The site on this GIY-YIG nuclease family protein poses a mixed chemical problem: a binder has to cover exposed aromatic and aliphatic side chains while accommodating the backbone groups and charges that lie among them. All structures and outcomes here are computed, so the comparisons reflect predictions rather than measured affinities.

Target sequence: MSTRGSFQKLVWHSTRSVALAHKVVPDVPGVYAYAELSELRGLAITRTWMYVGKGQSLSGRLNRHQVHLETNRLLRDWLHRSGERELHYAEVEVDMLDQAERDLISQLQPRFNRTRYAQHSLST

Starting minibinder, 78 residues: MNLIEMQALMLRVGARLAREGPFSEAEIRAKSEQFLRENPSVLESFEPEYVFQQMYKYYKRFRKLVQAEERRSGRRRR

Folding the sequences together gives this model.
Amino acid sequence: MSTRGSFQKLVWHSTRSVALAHKVVPDVPGVYAYAELSELRGLAITRTWMYVGKGQSLSGRLNRHQVHLETNRLLRDWLHRSGERELHYAEVEVDMLDQAERDLISQLQPRFNRTRYAQHSLST
Amino acid sequence: MNLIEMQALMLRVGARLAREGPFSEAEIRAKSEQFLRENPSVLESFEPEYVFQQMYKYYKRFRKLVQAEERRSGRRRR
Repeated sequence: MSTRGSFQKLVWHSTRSVALAHKVVPDVPGVYAYAELSELRGLAITRTWMYVGKGQSLSGRLNRHQVHLETNRLLRDWLHRSGERELHYAEVEVDMLDQAERDLISQLQPRFNRTRYAQHSLST
Repeated sequence: MNLIEMQALMLRVGARLAREGPFSEAEIRAKSEQFLRENPSVLESFEPEYVFQQMYKYYKRFRKLVQAEERRSGRRRR
């Protein structure tokens, strides 16, 4: 049992099955981050964080990204490209979803998330 | 340890292993298991399979760069 009351510890998992992530990732509440690996000038390997999200059902939320319901055009286009893509995910208790997502977005500065996520939390 | 710190660490470890290599997948898995024995607090935030997968991922990508560098150095420098 990884849950510890009010001090939710995130335990990270990953999968390369981005297109079929909804079939691999459990049907639990949680947060996730899409990433892409790339090569910088043939000299270095870099990782870019593309998008962070949350859901009361990780599998359900990830499925919606793959179908026509995704309104973020950059994310939608990226999800249909071939490439070295990864998904990182962690279970989070429902009442901590908003905070965990905000923390993750602030930490990773993902390319396709709109910047208002942190400012929206401040405007209560 | 957060995702940024773990990824930065696995990138550095993978690059180091690529220069020390070659290693088999099984050898990299054993190294990931040793890393976790030496750093047990990592398990508070990362599954063992996550650590292995990230270490091996960066090892493989850097291995290609090391091998390409070795071929260029062998051909162009005396």

The binder uses helix 1 against target W12, W49 and L108, the end of helix 3 and the following loop along target K9 to H13, and helix 4 across a surface running from target H88 to I45. Each variant is made from the best design so far, the incumbent, and compared with it.

## L3F

Binder L3, in helix 1, sits against target W12, W49 and L108. The binder bearing L3F is predicted to underperform the incumbent. The ring keeps those neighbours and reaches target H88, but binder S45 loses its backbone hydrogen bond to target W12. The extra bulk may shift the binder at the expense of backbone pairing.

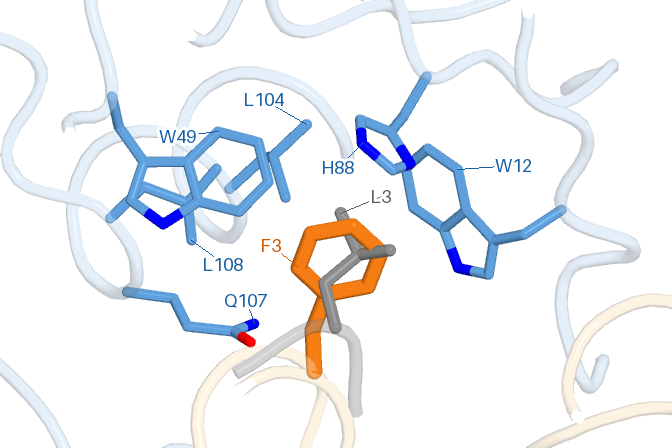
L3F beside target W12, W49, H88 and L108, with the old side chain gray, the new one orange and target residues blue. The close-ups each come from a single predicted structure, whose polar contacts are dashed; the description keeps to bonds found in a majority of the models.

## Y50Q

Binder Y50, in helix 4, lies against target W12, H13 and S14 and hydrogen-bonds to H88. The Y50Q variant is predicted to bind far less strongly than the incumbent. No reliable binding mode emerges, plausibly because a flexible amide cannot replace the ring's broad packing surface.

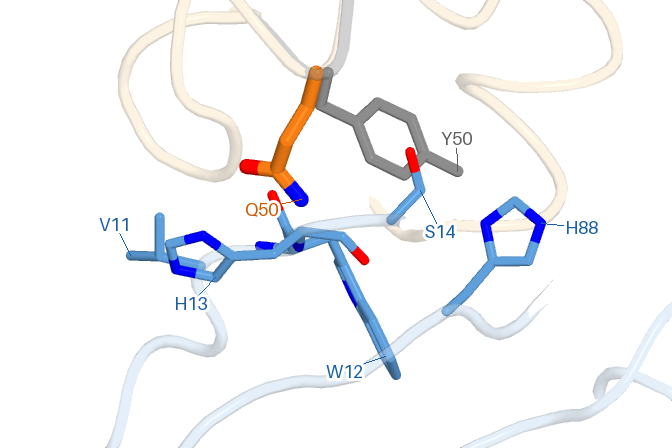
Y50Q laid onto the earlier pose, near target W12, H13, S14 and H88.

## E47M

Binder loop residue E47 touches target V11 and H13 and pairs its backbone with W12. The computed verdict on E47M is greatly reduced binding. The binder docks differently, with M47 against target W12, W49, H88, L104 and L108. An exposed methionine may favor a competing arrangement on the patch that helix 1 otherwise covers.

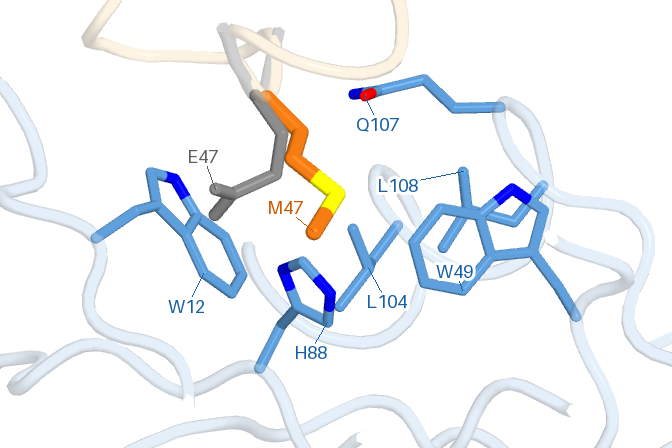
E47M with the old binder laid onto the new pose, near target W12, W49 and L108.

## N2Y and E44Y

Binder N2, just before helix 1, touches target Q107, while binder E44, in helix 3, contacts target K9. With tyrosine at both positions, the binder falls far behind the incumbent in the prediction. It has no dependable pose, so contacts cannot tell us which substitution is responsible.

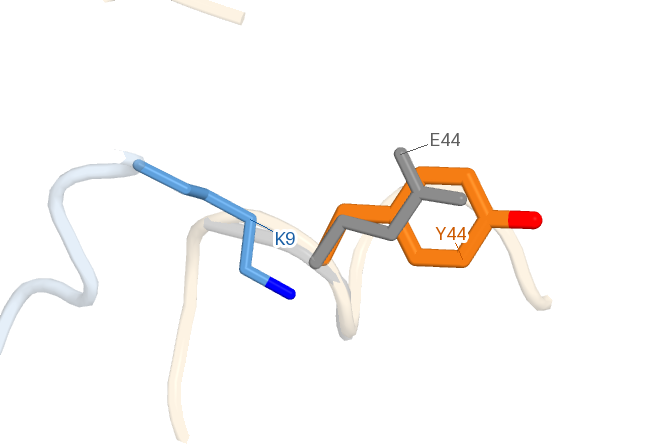
E44Y laid onto the earlier pose, beside target K9.

## F62E

Binder F62, in helix 4, rests on target I45. The F62E variant is expected to bind much more weakly than the incumbent. Its placement is uncertain, but a carboxylate is probably a poor replacement for a ring beside a nonpolar side chain.

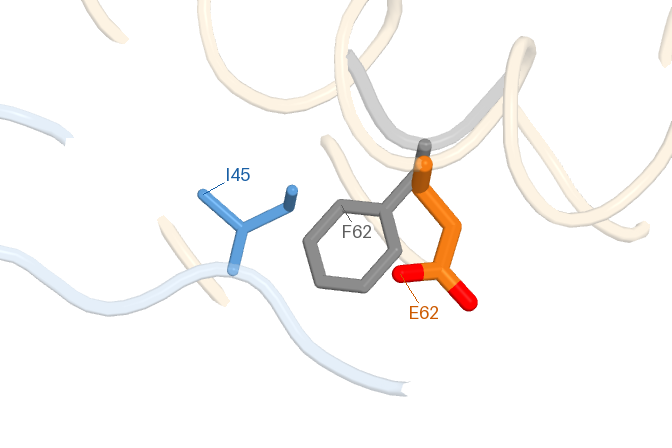
F62E laid onto the earlier pose, beside target I45.

## E44D and Q67E

Binder E44 meets target K9 through packing and a backbone hydrogen bond, whereas binder Q67, in helix 4, has no persistent partner on the target. The predicted verdict on E44D with Q67E is improved binding, and both are carried forward. D44 only grazes target K9, L10 and V11, and E67 makes no lasting contact, so the contacts do not explain the gain.

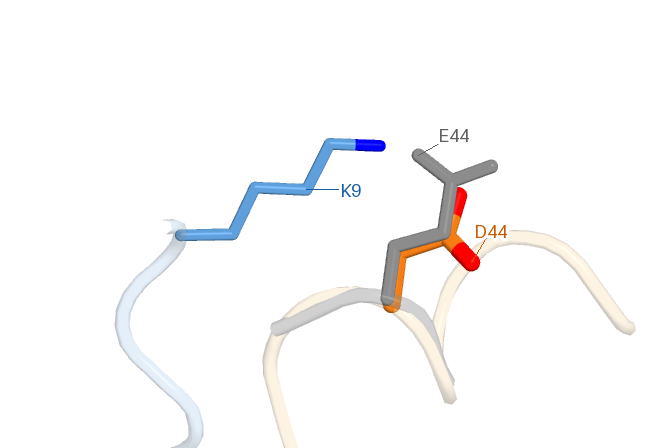
E44D beside target K9.

## L3M and Q53F

Binder L3 covers target W12, W49 and L108, and binder Q53, in helix 4, hydrogen-bonds to target S14. The binder bearing L3M and Q53F is modelled as far worse than the incumbent, with no convincing pose. Phenylalanine cannot make that hydrogen bond and methionine is more flexible than leucine, so either could contribute.

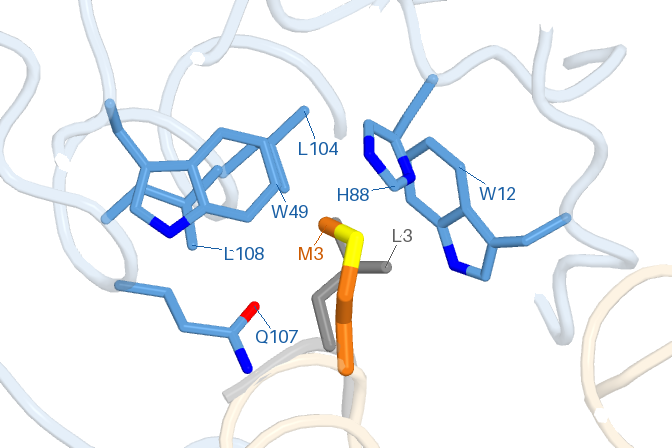
L3M near target W12, W49 and L108.

## D44E, E47S and R61S

Binder D44 skims target K9, and binder E47 lies along target V11 to H13. Binder R61, in helix 4, touches target L37 and I45 and forms salt bridges with E39 and E84. The D44E, E47S and R61S variant is predicted to bind more strongly and becomes the incumbent.

The restored E44 forms a salt bridge with target K9. S47 keeps the backbone pairing and adds a hydrogen bond to the backbone of target W12, a job that suits a short hydroxyl side chain. S61 still touches target I45, and binder K57 picks up the salt bridge to target E84. Any of these changes could underlie the gain.

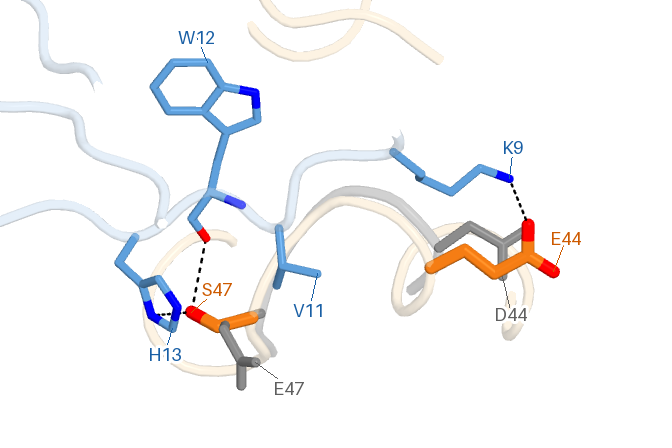
E47S and D44E beside target K9, V11, W12 and H13.

## S45L

Binder S45, in helix 3, pairs its backbone with target W12. The computed verdict on S45L is reduced binding. That bond survives, while contacts elsewhere are both gained and lost, with the bridge from binder K57 to target E84 among the losses. No clear local cause appears.

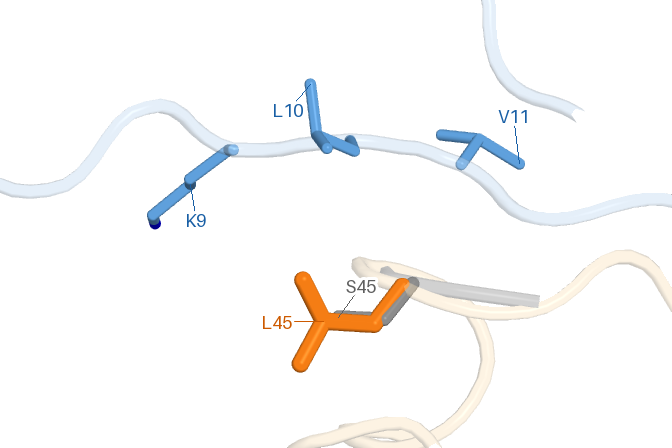
S45L near target K9, L10 and V11.

## E44M

Binder E44 now pairs its charge with target K9. The binder bearing E44M is predicted to underperform the incumbent badly, and it cannot be placed reliably. Losing the salt bridge is unlikely to be the whole reason, since D44 manages without it. A negative charge, or simply a polar surface, may be what matters.

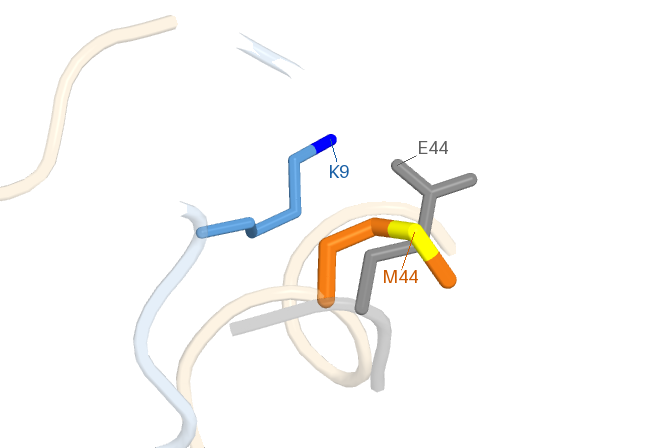
E44M laid onto the earlier pose, beside target K9.

## K57L

Binder K57, in helix 4, touches target L37 and forms salt bridges with E84 and E86. The K57L variant is expected to bind more strongly than the incumbent and replaces it. L57 nestles against target L37 and I45, and binder S61 gains a hydrogen bond to target E39. Covering these aliphatic residues is probably worth more than salt bridges that must compete with water.

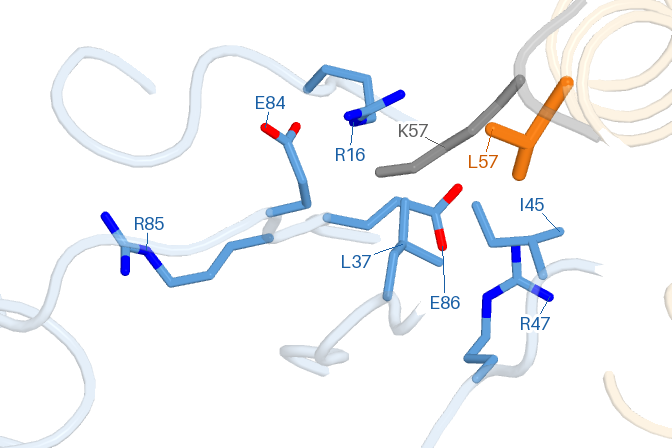
K57L among target L37, I45, E84 and E86.

## Y50N

Binder Y50 still spans target W12, H13, S14 and H88. The predicted verdict on Y50N is reduced binding. Asparagine hydrogen-bonds to target S14 and the W12 backbone but no longer reaches H88. The new polar contacts apparently do not repay the loss of the ring.

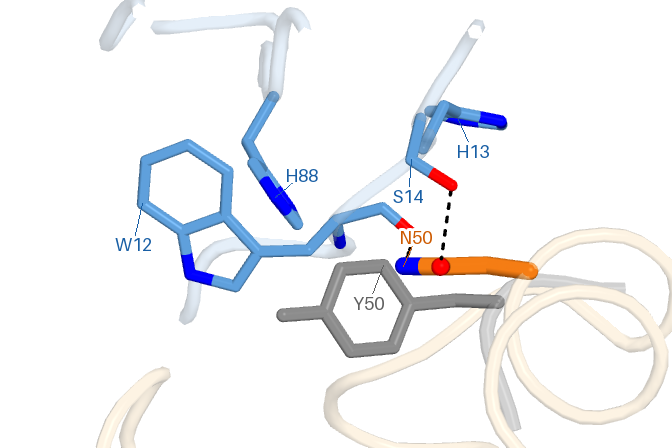
Y50N near target W12, H13, S14 and H88.

## N2S

Binder N2 leans on target Q107. The binder bearing N2S performs like the incumbent in the prediction, and the substitution is not kept. Serine hardly reaches Q107, suggesting that this contact contributes little.

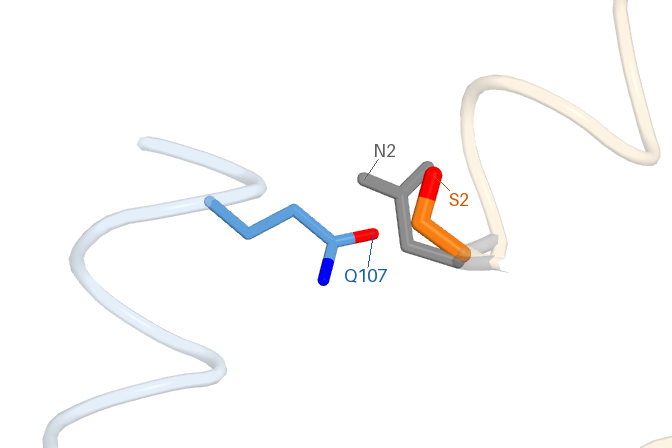
N2S beside target Q107.

## Y50I and Q53D

Binder Y50 covers target W12 to S14 and bonds to H88, while binder Q53 now only brushes target S14. The Y50I and Q53D variant is predicted to bind far less strongly. I50 retains target W12, H13 and S14 but loses H88, and D53 stays peripheral. Losing the tyrosine fits the earlier results, although the added charge may also cost something.

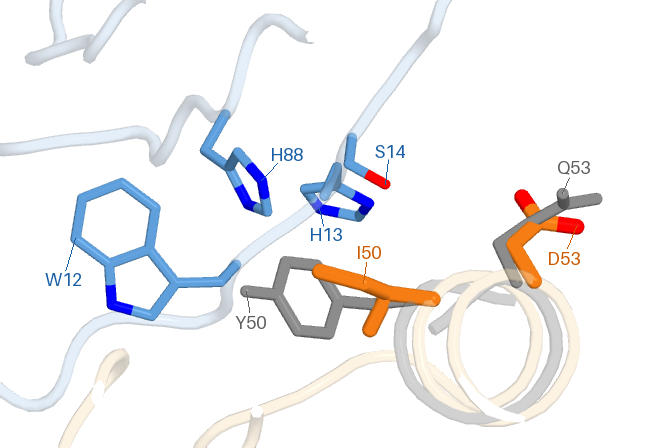
Y50I and Q53D near target W12, H13, S14 and H88.

## Q7D, F62Y and K64A

Binder Q7, in helix 1, hydrogen-bonds to target R47. In helix 4, F62 now touches target A44 and K64 forms a salt bridge with target E39. The computed verdict on Q7D, F62Y and K64A is essentially unchanged binding, so the incumbent stays. D7 forms a salt bridge with target R47, Y62 keeps its contact, and A64 gives up target E39. Gains and losses may cancel, or each may be small.

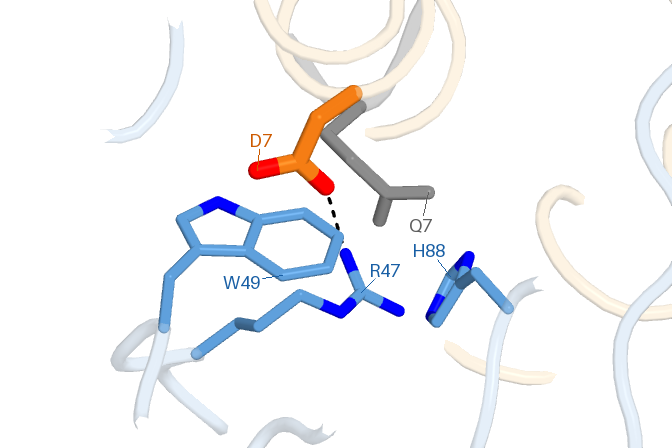
Q7D near target R47, W49 and H88.

## S45L and L57G

Binder S45 pairs with the backbone of target W12, and binder L57 covers target L37 and I45. The binder bearing S45L and L57G is predicted to do far worse than the incumbent. L45 keeps the pairing and touches target K9, but G57 loses the aliphatic packing and may loosen helix 4. S45L alone is unfavorable in an earlier background, so both probably contribute.

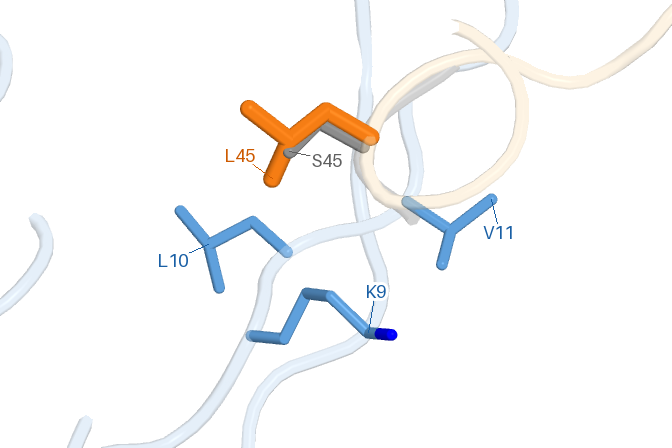
S45L beside target K9, L10 and V11.

## Q7D, E44D and R71A

Binder Q7 and E44 engage target R47 and K9 respectively, while binder R71, in helix 4, has no regular target contact. The Q7D, E44D and R71A variant is expected to bind about as strongly as the incumbent and is not kept. D7 gains a salt bridge to target R47 as D44 loses the one to K9, possibly an even trade. A71 remains uninvolved.

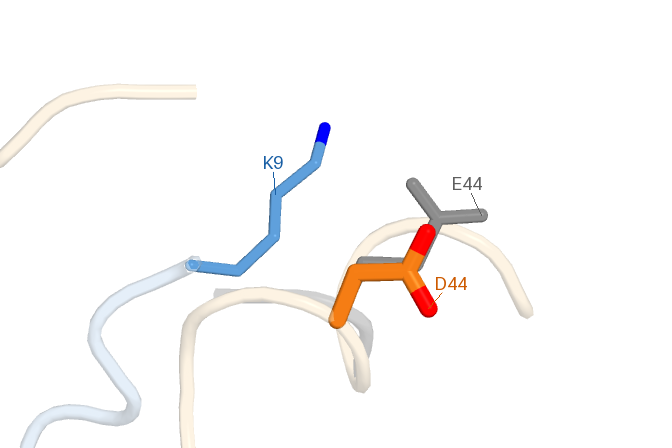
E44D next to target K9.

## E44Y, Y58R and S61I

Binder E44 pairs with target K9. In helix 4, Y58 and S61 both touch target I45 and hydrogen-bond to target R47 and E39 respectively. The predicted verdict on E44Y, Y58R and S61I is sharply reduced binding. Y44 loses the salt bridge, and I61 keeps its packing without the hydrogen bonds. R58 bonds to the backbone of target I45 but puts positive charge near target R47. Each is a plausible liability.

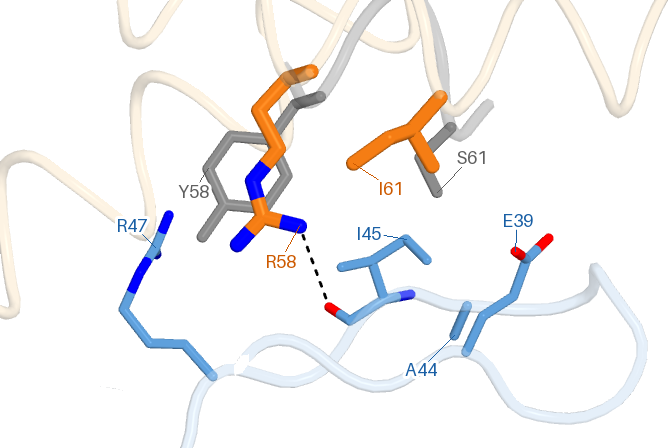
S61I and Y58R near target E39, A44, I45 and R47.

## F46L, Q53S and S61N

Binder loop residue F46 rests on target W12, binder Q53 grazes target S14, and binder S61 hydrogen-bonds to target E39 and the I45 backbone. The binder bearing F46L, Q53S and S61N is predicted to underperform the incumbent. L46 still touches target W12, S53 bonds to target S14, and N61 keeps the backbone bond but loses target E39. That loss or poorer packing on the tryptophan could be responsible.

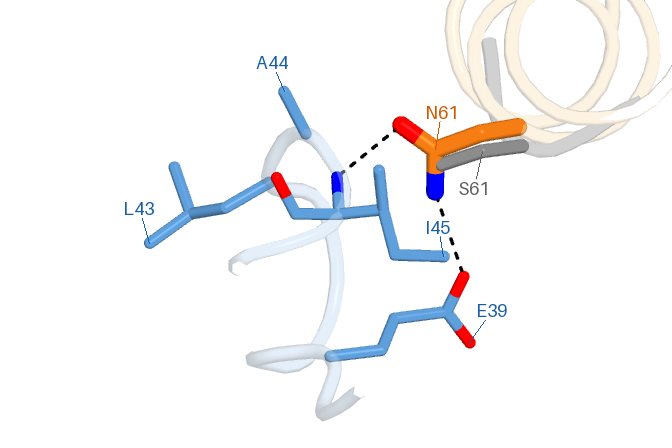
S61N near target E39, L43, A44 and I45.

## What the target wants

The best design overall is the K57L variant, which differs from the start by E47S, K57L, R61S and Q67E. It is predicted to bind far better than the start, with a confidently modelled interface.

Final sequence: MNLIEMQALMLRVGARLAREGPFSEAEIRAKSEQFLRENPSVLESFSPEYVFQQMYLYYKSFRKLVEAEERRSGRRRR

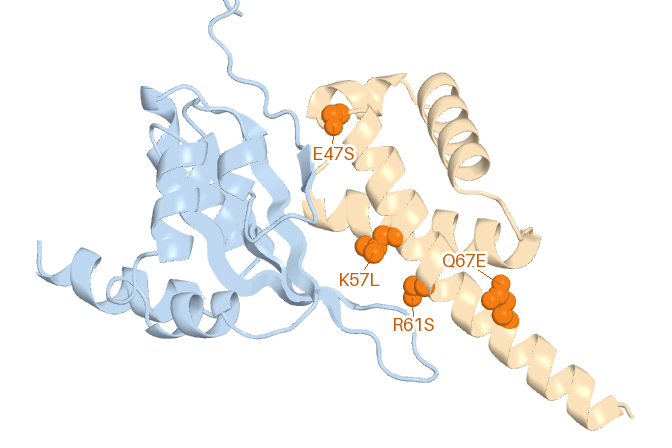
The final complex, with the target pale blue, the binder pale orange and side chains that differ from the start as orange spheres.

The predictions favor well-fitted cover for the target's nonpolar patches: leucine at binder position 3 against target W12 and L108, tyrosine at 50 between target W12 and H88, and leucine at 57 on target L37 and I45. Single substitutions support all three choices. The best design also keeps aromatic residues at binder positions 46, 58 and 62, though the evidence that each needs a ring is less direct.

Around that packing, the predictions favor an acidic residue at binder position 44 near target K9 and serines at 45 and 47, where the backbone pairs with target W12. Serine also suits binder position 61 near target E39, although neither it nor S47 is tested alone. Binder position 2 accepts serine, and 7 accepts aspartate in the combinations tried.

They disfavor hydrophobic replacements at binder positions 44, 45 and 47, phenylalanine at 3, glutamate at 62 and every tested replacement of Y50. Glycine at 57 and positive charge facing target R47 also look risky, though both appear only alongside other substitutions.